# A minibinder against a Bdellovibrio ferric uptake regulator-like protein

A tyrosine stands out in one helix of the target, a ferric uptake regulator-like protein from Bdellovibrio. A leucine and a valine lie one turn before it, and an arginine and two lysines follow, so its ring sits between nonpolar and positively charged neighbours.

Target sequence: MTKCSHDRKNIDIDSLNERVRKAGMKLTQQRSQLLKILLHHPEPISADEIFKKIDDKSDGMDLVTIYRILKKFEEGGLVSRLEFGDGVARFELTLESGHHHHHVICRHCQRVEPLHICDLDQHIKMVEAMGYKQVAHRLDFFGVCSRCQ

The binder had 67 residues, with two helices joined by a long loop.

Starting sequence: PPSERESEMRYLRGKIALFERLDAAMRAPRGGGPVPDADDELTAEAVRASYEREAEEARARLAELRQ

This is the structural model for those sequences.
């Protein structure tokens, strides 16, 4: 229960909408649309890819608007920004408890694979014992994948 | 395989590239789409400034690594 309790099936559009309201943000049509894209895209996705999925809607969100929404969601704890060194920022939904998905990135081919690590409770408790609240963490690994060896 | 120094330099260049892409998007004419919500606390200018600061820090770190 204490580890990974929210990474299974606790993310759907209704729960995301509730998280937006609980964070004090308005749930506009543009924000809801962007959340649906993130929910249905299992891997981190760039702003350009988000824009491509929207641009069929005529006068929909432009790229600047997408960046504004992503930044606000990032500051509100709903979205994490990932930078893997290829010049493309990517974004993914954050777990409700403030935890992030973890990743392994190949230094040669830039392949990104998810890591399911749930055993950081001891480290979080250490930070809480220092007096911090609402602790969040992110852990990414960089290495050389089997294809690049 | 790239060294740790080369890997860091690629990351720093990536931060600069991110800012440059946003900055370029903001200079392009808008297509007449809906105006962003006026109640939004993060303006396009604030978002640009945030990424610009990151890019400036990345440029400074790159200069250190080249010495």

All structures here were computed, and every statement about binding rests on a prediction for the interface, not on a measurement. Each round made one mutation in the binder and compared the result with the running best.

## The long loop and its flanking helices

Round 1 made Thr43Phe in the loop. The starting design could not be placed reliably on the target, so Thr43 had no assignable partners. Predicted affinity decreased. The variant could not be placed either, leaving no contacts to explain the loss.

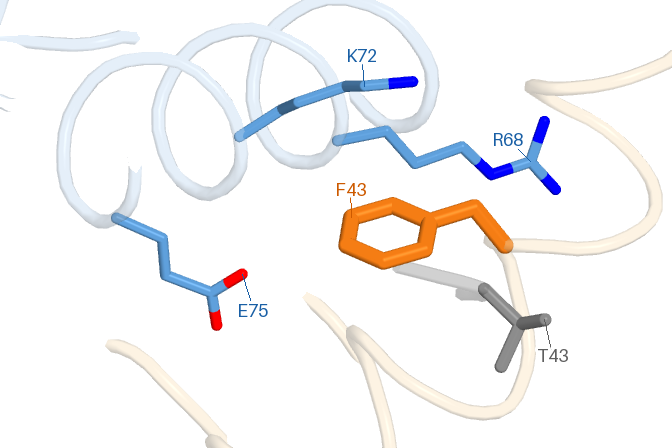
Thr43Phe, with the old side chain in gray, the new one in orange, and target residues Arg68, Lys72 and Glu75 in blue. The close-ups each come from a single predicted structure, whose polar contacts are dashed; only those that persist from model to model count as bonds in the text.

Round 2, Leu22Gly, removed a first-helix side chain whose contacts were likewise unknown. The mutation decreased predicted affinity, and the pose remained uncertain. Glycine offers little packing surface and tends to loosen helices, and either effect may have mattered.

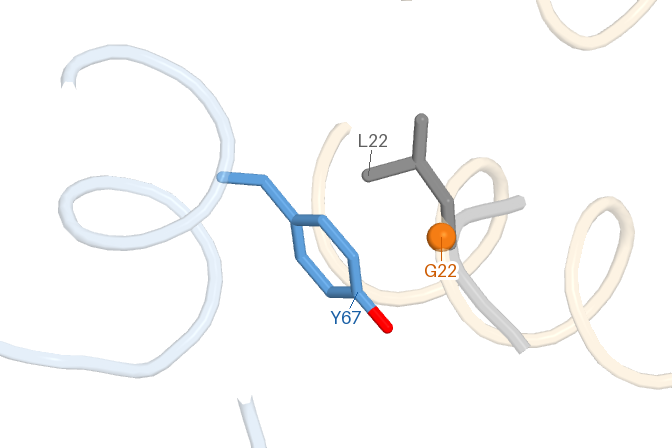
Leu22Gly beside the target's Tyr67.

In round 3, Tyr51Leu replaced a second-helix ring that had no defined partner. Predicted affinity went down. No dependable binding mode emerged, so a need for the larger aromatic side chain was only a guess.

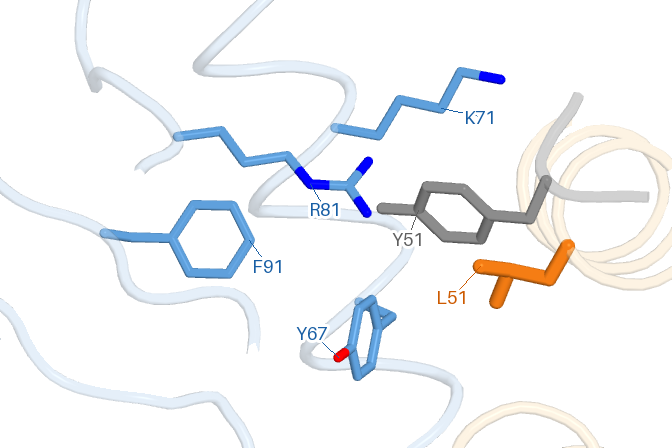
Tyr51Leu with target residues Tyr67, Lys71, Arg81 and Phe91.

Round 4 tried Glu54Ser a turn further along, again without known contacts. The result was a decrease in predicted affinity, with the placement still unresolved. Losing a negative charge might be costly against a target with so many basic residues.

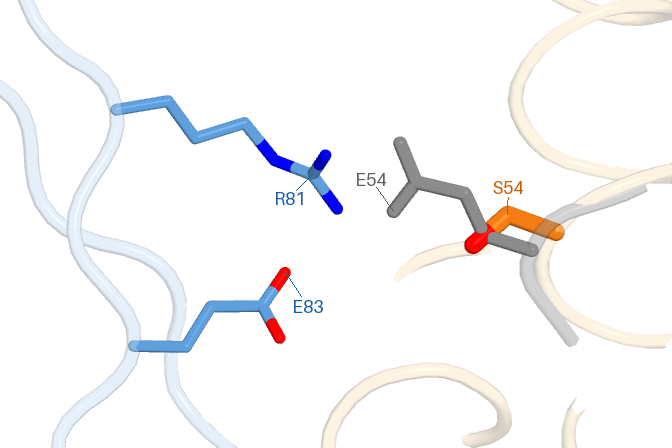
Glu54Ser with the target's Arg81 and Glu83.

Round 5 made Ala44Thr at the start of the second helix, where the alanine had no established partner. Predicted affinity was essentially unchanged, and the mutation was not kept. The threonine only grazed the target's Val64 and Arg68, probably too lightly to matter.

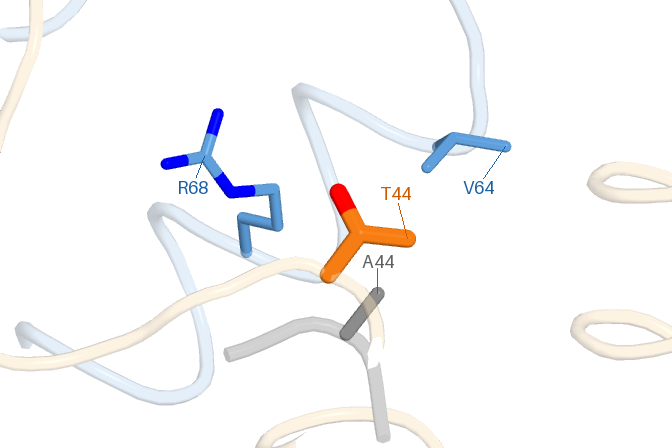
Ala44Thr with target residues Val64 and Arg68.

Round 6, Arg21Val, exchanged a long, charged first-helix residue of unknown contacts for a short, branched one. Predicted affinity decreased. There was no trustworthy pose to interpret, although valine generally suits a helix less well than arginine.

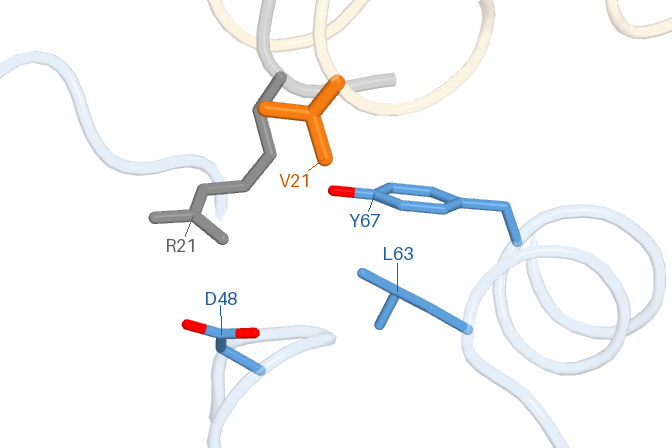
Arg21Val with the target's Asp48, Leu63 and Tyr67.

Round 7 returned to the binder's Glu54, its partners still undefined, with Glu54Trp. This too decreased predicted affinity and left the pose unsettled. Since both a small polar residue and a large aromatic one did worse, the carboxylate itself may have been useful.

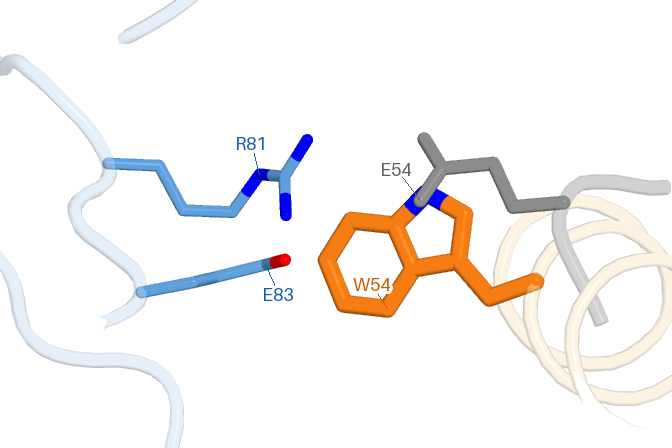
Glu54Trp with target residues Arg81 and Glu83.

## The middle of the first helix

Round 8 introduced Ala17Asn into the starting design, in which the alanine's contacts could not be read. Predicted affinity increased greatly, and the variant became the running best. The binder now took a defined pose, with Asn17 hydrogen bonded to the backbone of the target's Gly87. An amide can engage a loop's exposed backbone as a methyl group cannot, which plausibly helped settle the binder.

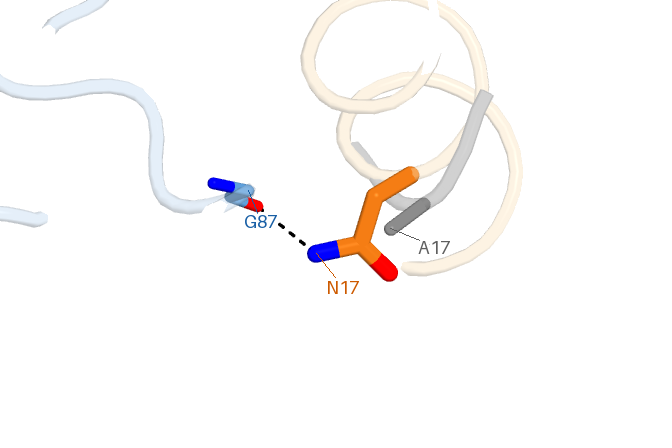
Ala17Asn beside the target's Gly87.

With Asn17 in place, round 9 made Arg21Lys, where the arginine formed a salt bridge with the target's Asp48. Predicted affinity held about level, and arginine stayed. Lysine preserved the bridge, although the binder's Tyr51 lost contact with the target's Tyr67. Taken with the valine result, this suggested that either long, positive side chain would serve.

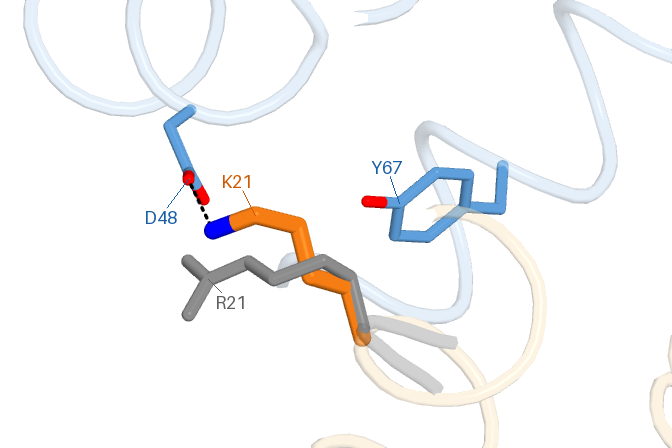
Arg21Lys with target residues Asp48 and Tyr67.

## Around the target's Lys71

Round 10 made Leu42Glu in the loop. The leucine lay against the target's Lys71 and Lys72, and its backbone hydrogen bonded to the target's Arg68. Predicted affinity decreased. Glutamate kept the backbone bond but gave up the packing and brought its charge near the target's Glu75. The binder's Asp40 also lost its links to target residues Lys26, Arg31 and Lys72. Leucine had probably been using the hydrocarbon stems of the lysines, a surface poorly suited to an acid.

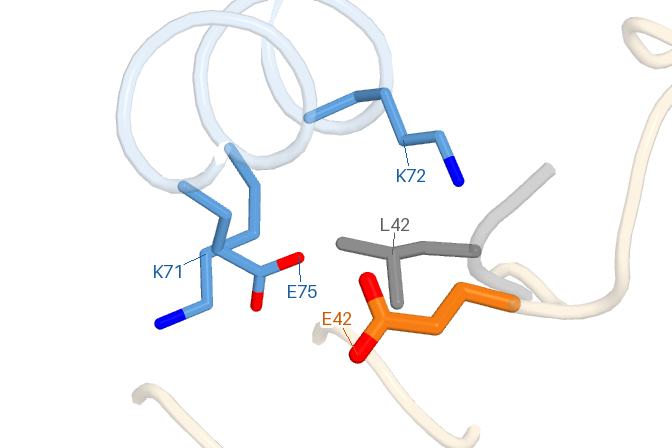
Leu42Glu with the target's Lys71, Lys72 and Glu75.

In round 11, Tyr51Arg replaced a ring that rested on the target's Tyr67 and Lys71. A large decrease in predicted affinity followed, and the binder lost its defined pose. Repulsion from the lysine may have contributed, but leucine had also done worse here, so loss of the ring was the likelier common cause.

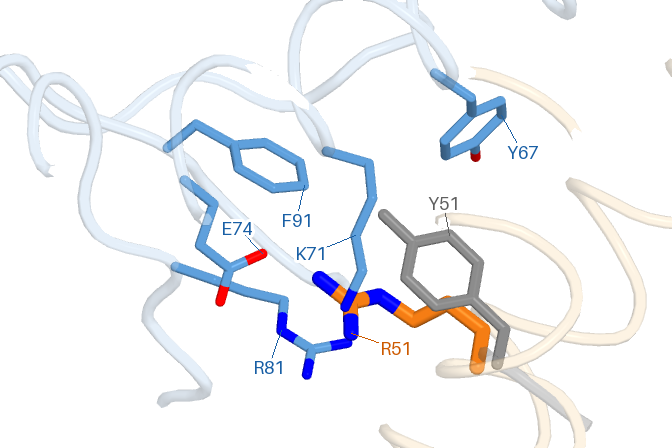
Tyr51Arg laid onto the earlier design's pose, with target residues Tyr67, Lys71, Glu74, Arg81 and Phe91.

Round 12, Leu42Ser, put a small polar residue where leucine covered the target's Lys71 and Lys72. Predicted affinity decreased sharply, and the complex could no longer be modelled with confidence. Serine is uncharged, so the two mutations at this position together pointed to a need for nonpolar bulk.

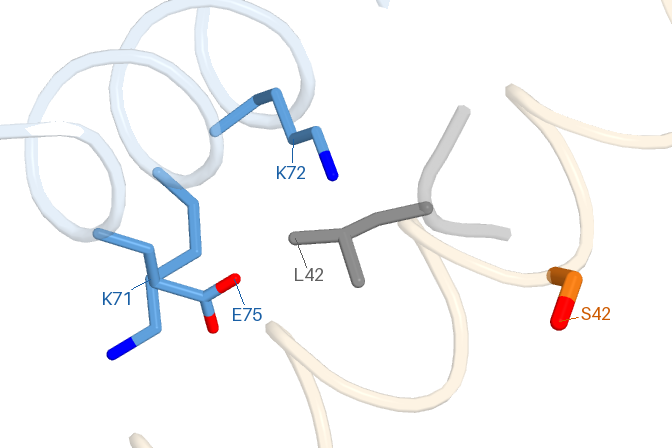
Leu42Ser laid onto the earlier design's pose, with the target's Lys71, Lys72 and Glu75.

Round 13 tested Ser50Tyr in the second helix, where the serine hydrogen bonded to the target's Lys71. Predicted affinity fell steeply. No reliable pose remained, perhaps because tyrosine carries its hydroxyl too far out to make that bond and needs much more room.

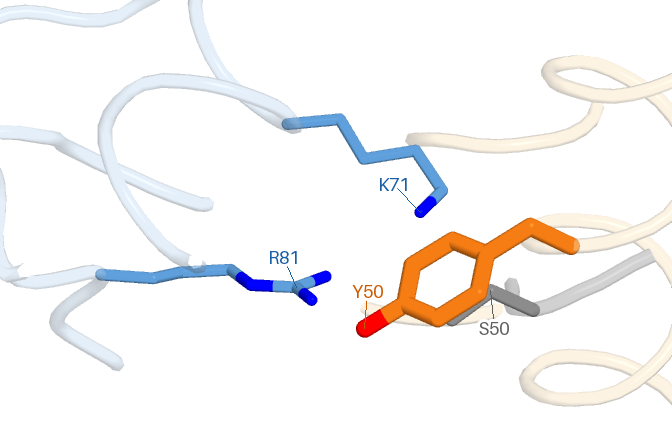
Ser50Tyr with target residues Lys71 and Arg81.

## Along the first helix and the N-terminus

Round 14 made Ser7Leu early in the first helix, where the serine had no persistent contact with the target. Predicted affinity increased, and Leu7 joined Asn17 in the running best. The leucine packed against the target's Phe142, while the binder's Glu41 lost its salt bridge to the target's Arg31. The added nonpolar contact apparently outweighed that loss.

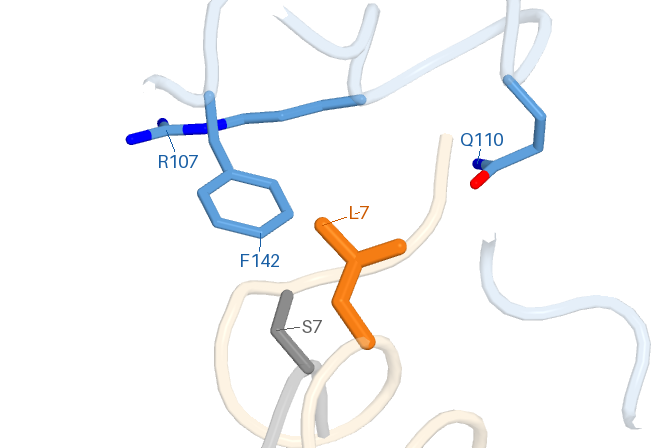
Ser7Leu with the target's Arg107, Gln110 and Phe142.

Round 15, Leu18Phe, enlarged a side chain nestled among the target's Tyr67, Arg81 and Ala89. The mutation greatly decreased predicted affinity. Phenylalanine kept those partners and added the target's Phe91, and the binder's Tyr51 gained contact with the target's Arg81. These contacts did not explain the result, though the rigid ring may have fitted the space less well.

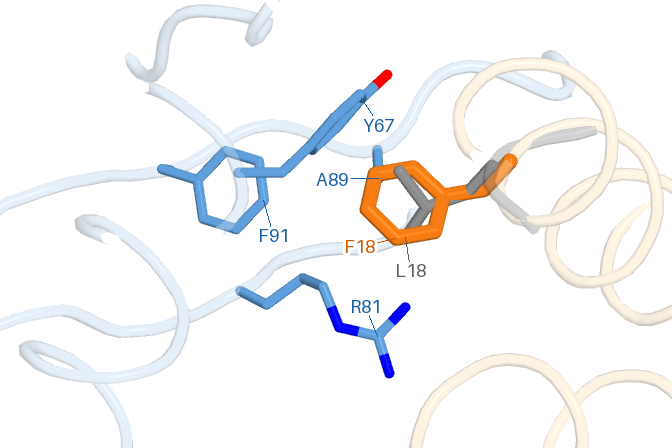
Leu18Phe with target residues Tyr67, Arg81, Ala89 and Phe91.

Round 16, Ala25Leu, enlarged a side chain that touched the target's Leu63. Predicted affinity increased, and the mutation was carried forward. Leucine reached across the target's Leu63, Val64 and Tyr67, probably covering this nonpolar patch more fully.

Other contacts along the helix shifted too. The binder's Arg10 gained a hydrogen bond to the target's Gln110, and the binder's Lys15 formed a salt bridge with the target's Glu83 while approaching its like-charged Arg81. Meanwhile the binder's Asn17 lost its bond to the target's Gly87, and the binder's Leu18 left the target's Tyr67 and Arg81.

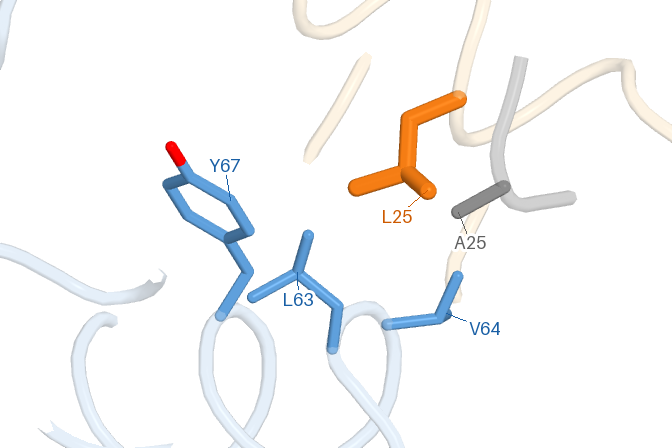
Ala25Leu with the target's Leu63, Val64 and Tyr67.

Round 17 made Pro2Ala near the N-terminus, where the proline leaned on the target's Arg107. There was no appreciable change in predicted affinity, so proline stayed. Alanine only brushed that arginine, and the binder's Arg21 gained packing against the target's Gly87. The proline contact probably contributed little.

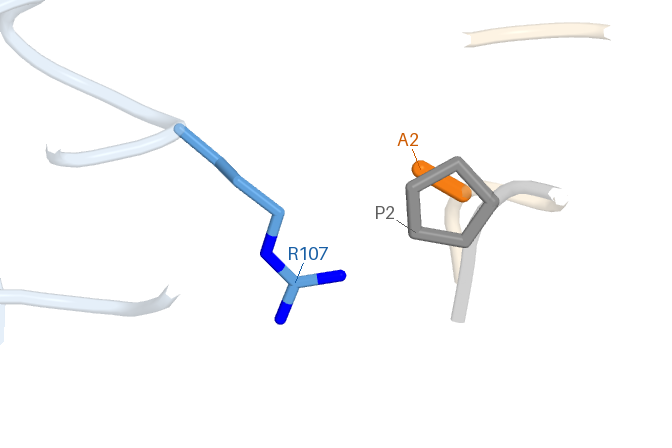
Pro2Ala beside the target's Arg107.

## The interface as a whole

The best design overall came from round 16 and carried Ser7Leu, Ala17Asn and Ala25Leu. Its predicted affinity was far above that of the start, and its interface was modelled with confidence.

Final sequence: PPSERELEMRYLRGKINLFERLDALMRAPRGGGPVPDADDELTAEAVRASYEREAEEARARLAELRQ

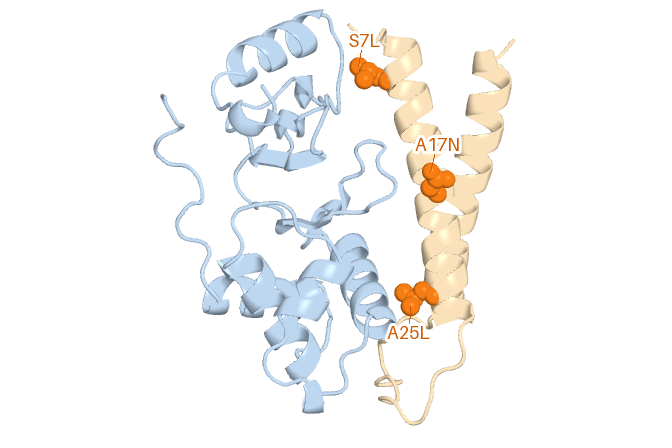
The final complex, with the target in pale blue, the binder in pale orange, and the side chains that differ from the start as orange spheres.

The predictions favored flexible nonpolar side chains over the target's patch of Leu63, Val64 and Tyr67, supplied by the binder's Leu22, Leu25 and Met26. The binder's Leu18 lay against the target's Glu83, Gly87 and Ala89. Leucine at binder position 7 and asparagine at 17 were also favored, although the contacts they first made did not persist. In the final model it was the binder's Arg21 that bonded to the target's Gly87 backbone, and a long, positive residue appeared to suit that position.

Against the target's basic residues, the favored design combined acids with nonpolar packing. The binder's Asp39, Asp40 and Glu41 made salt bridges to the target's Lys26, Arg31 and Arg68, and the binder's Glu54 paired with the target's Arg81. The predictions also preferred leucine at binder position 42 on the target's Lys71 and Lys72, a small hydrogen-bonding residue at 50, and tyrosine at 51, which ended up against the target's Arg81.

They argued against polar or acidic residues at binder position 42, phenylalanine at 18 and tyrosine at 50, and against giving up the ring at 51. On weaker structural evidence, they also disfavored valine at 21, glycine at 22, phenylalanine at 43 and loss of the acid at 54. Added bulk raised predicted affinity when it came as leucine facing nonpolar surface, whereas every newly introduced aromatic ring lowered it.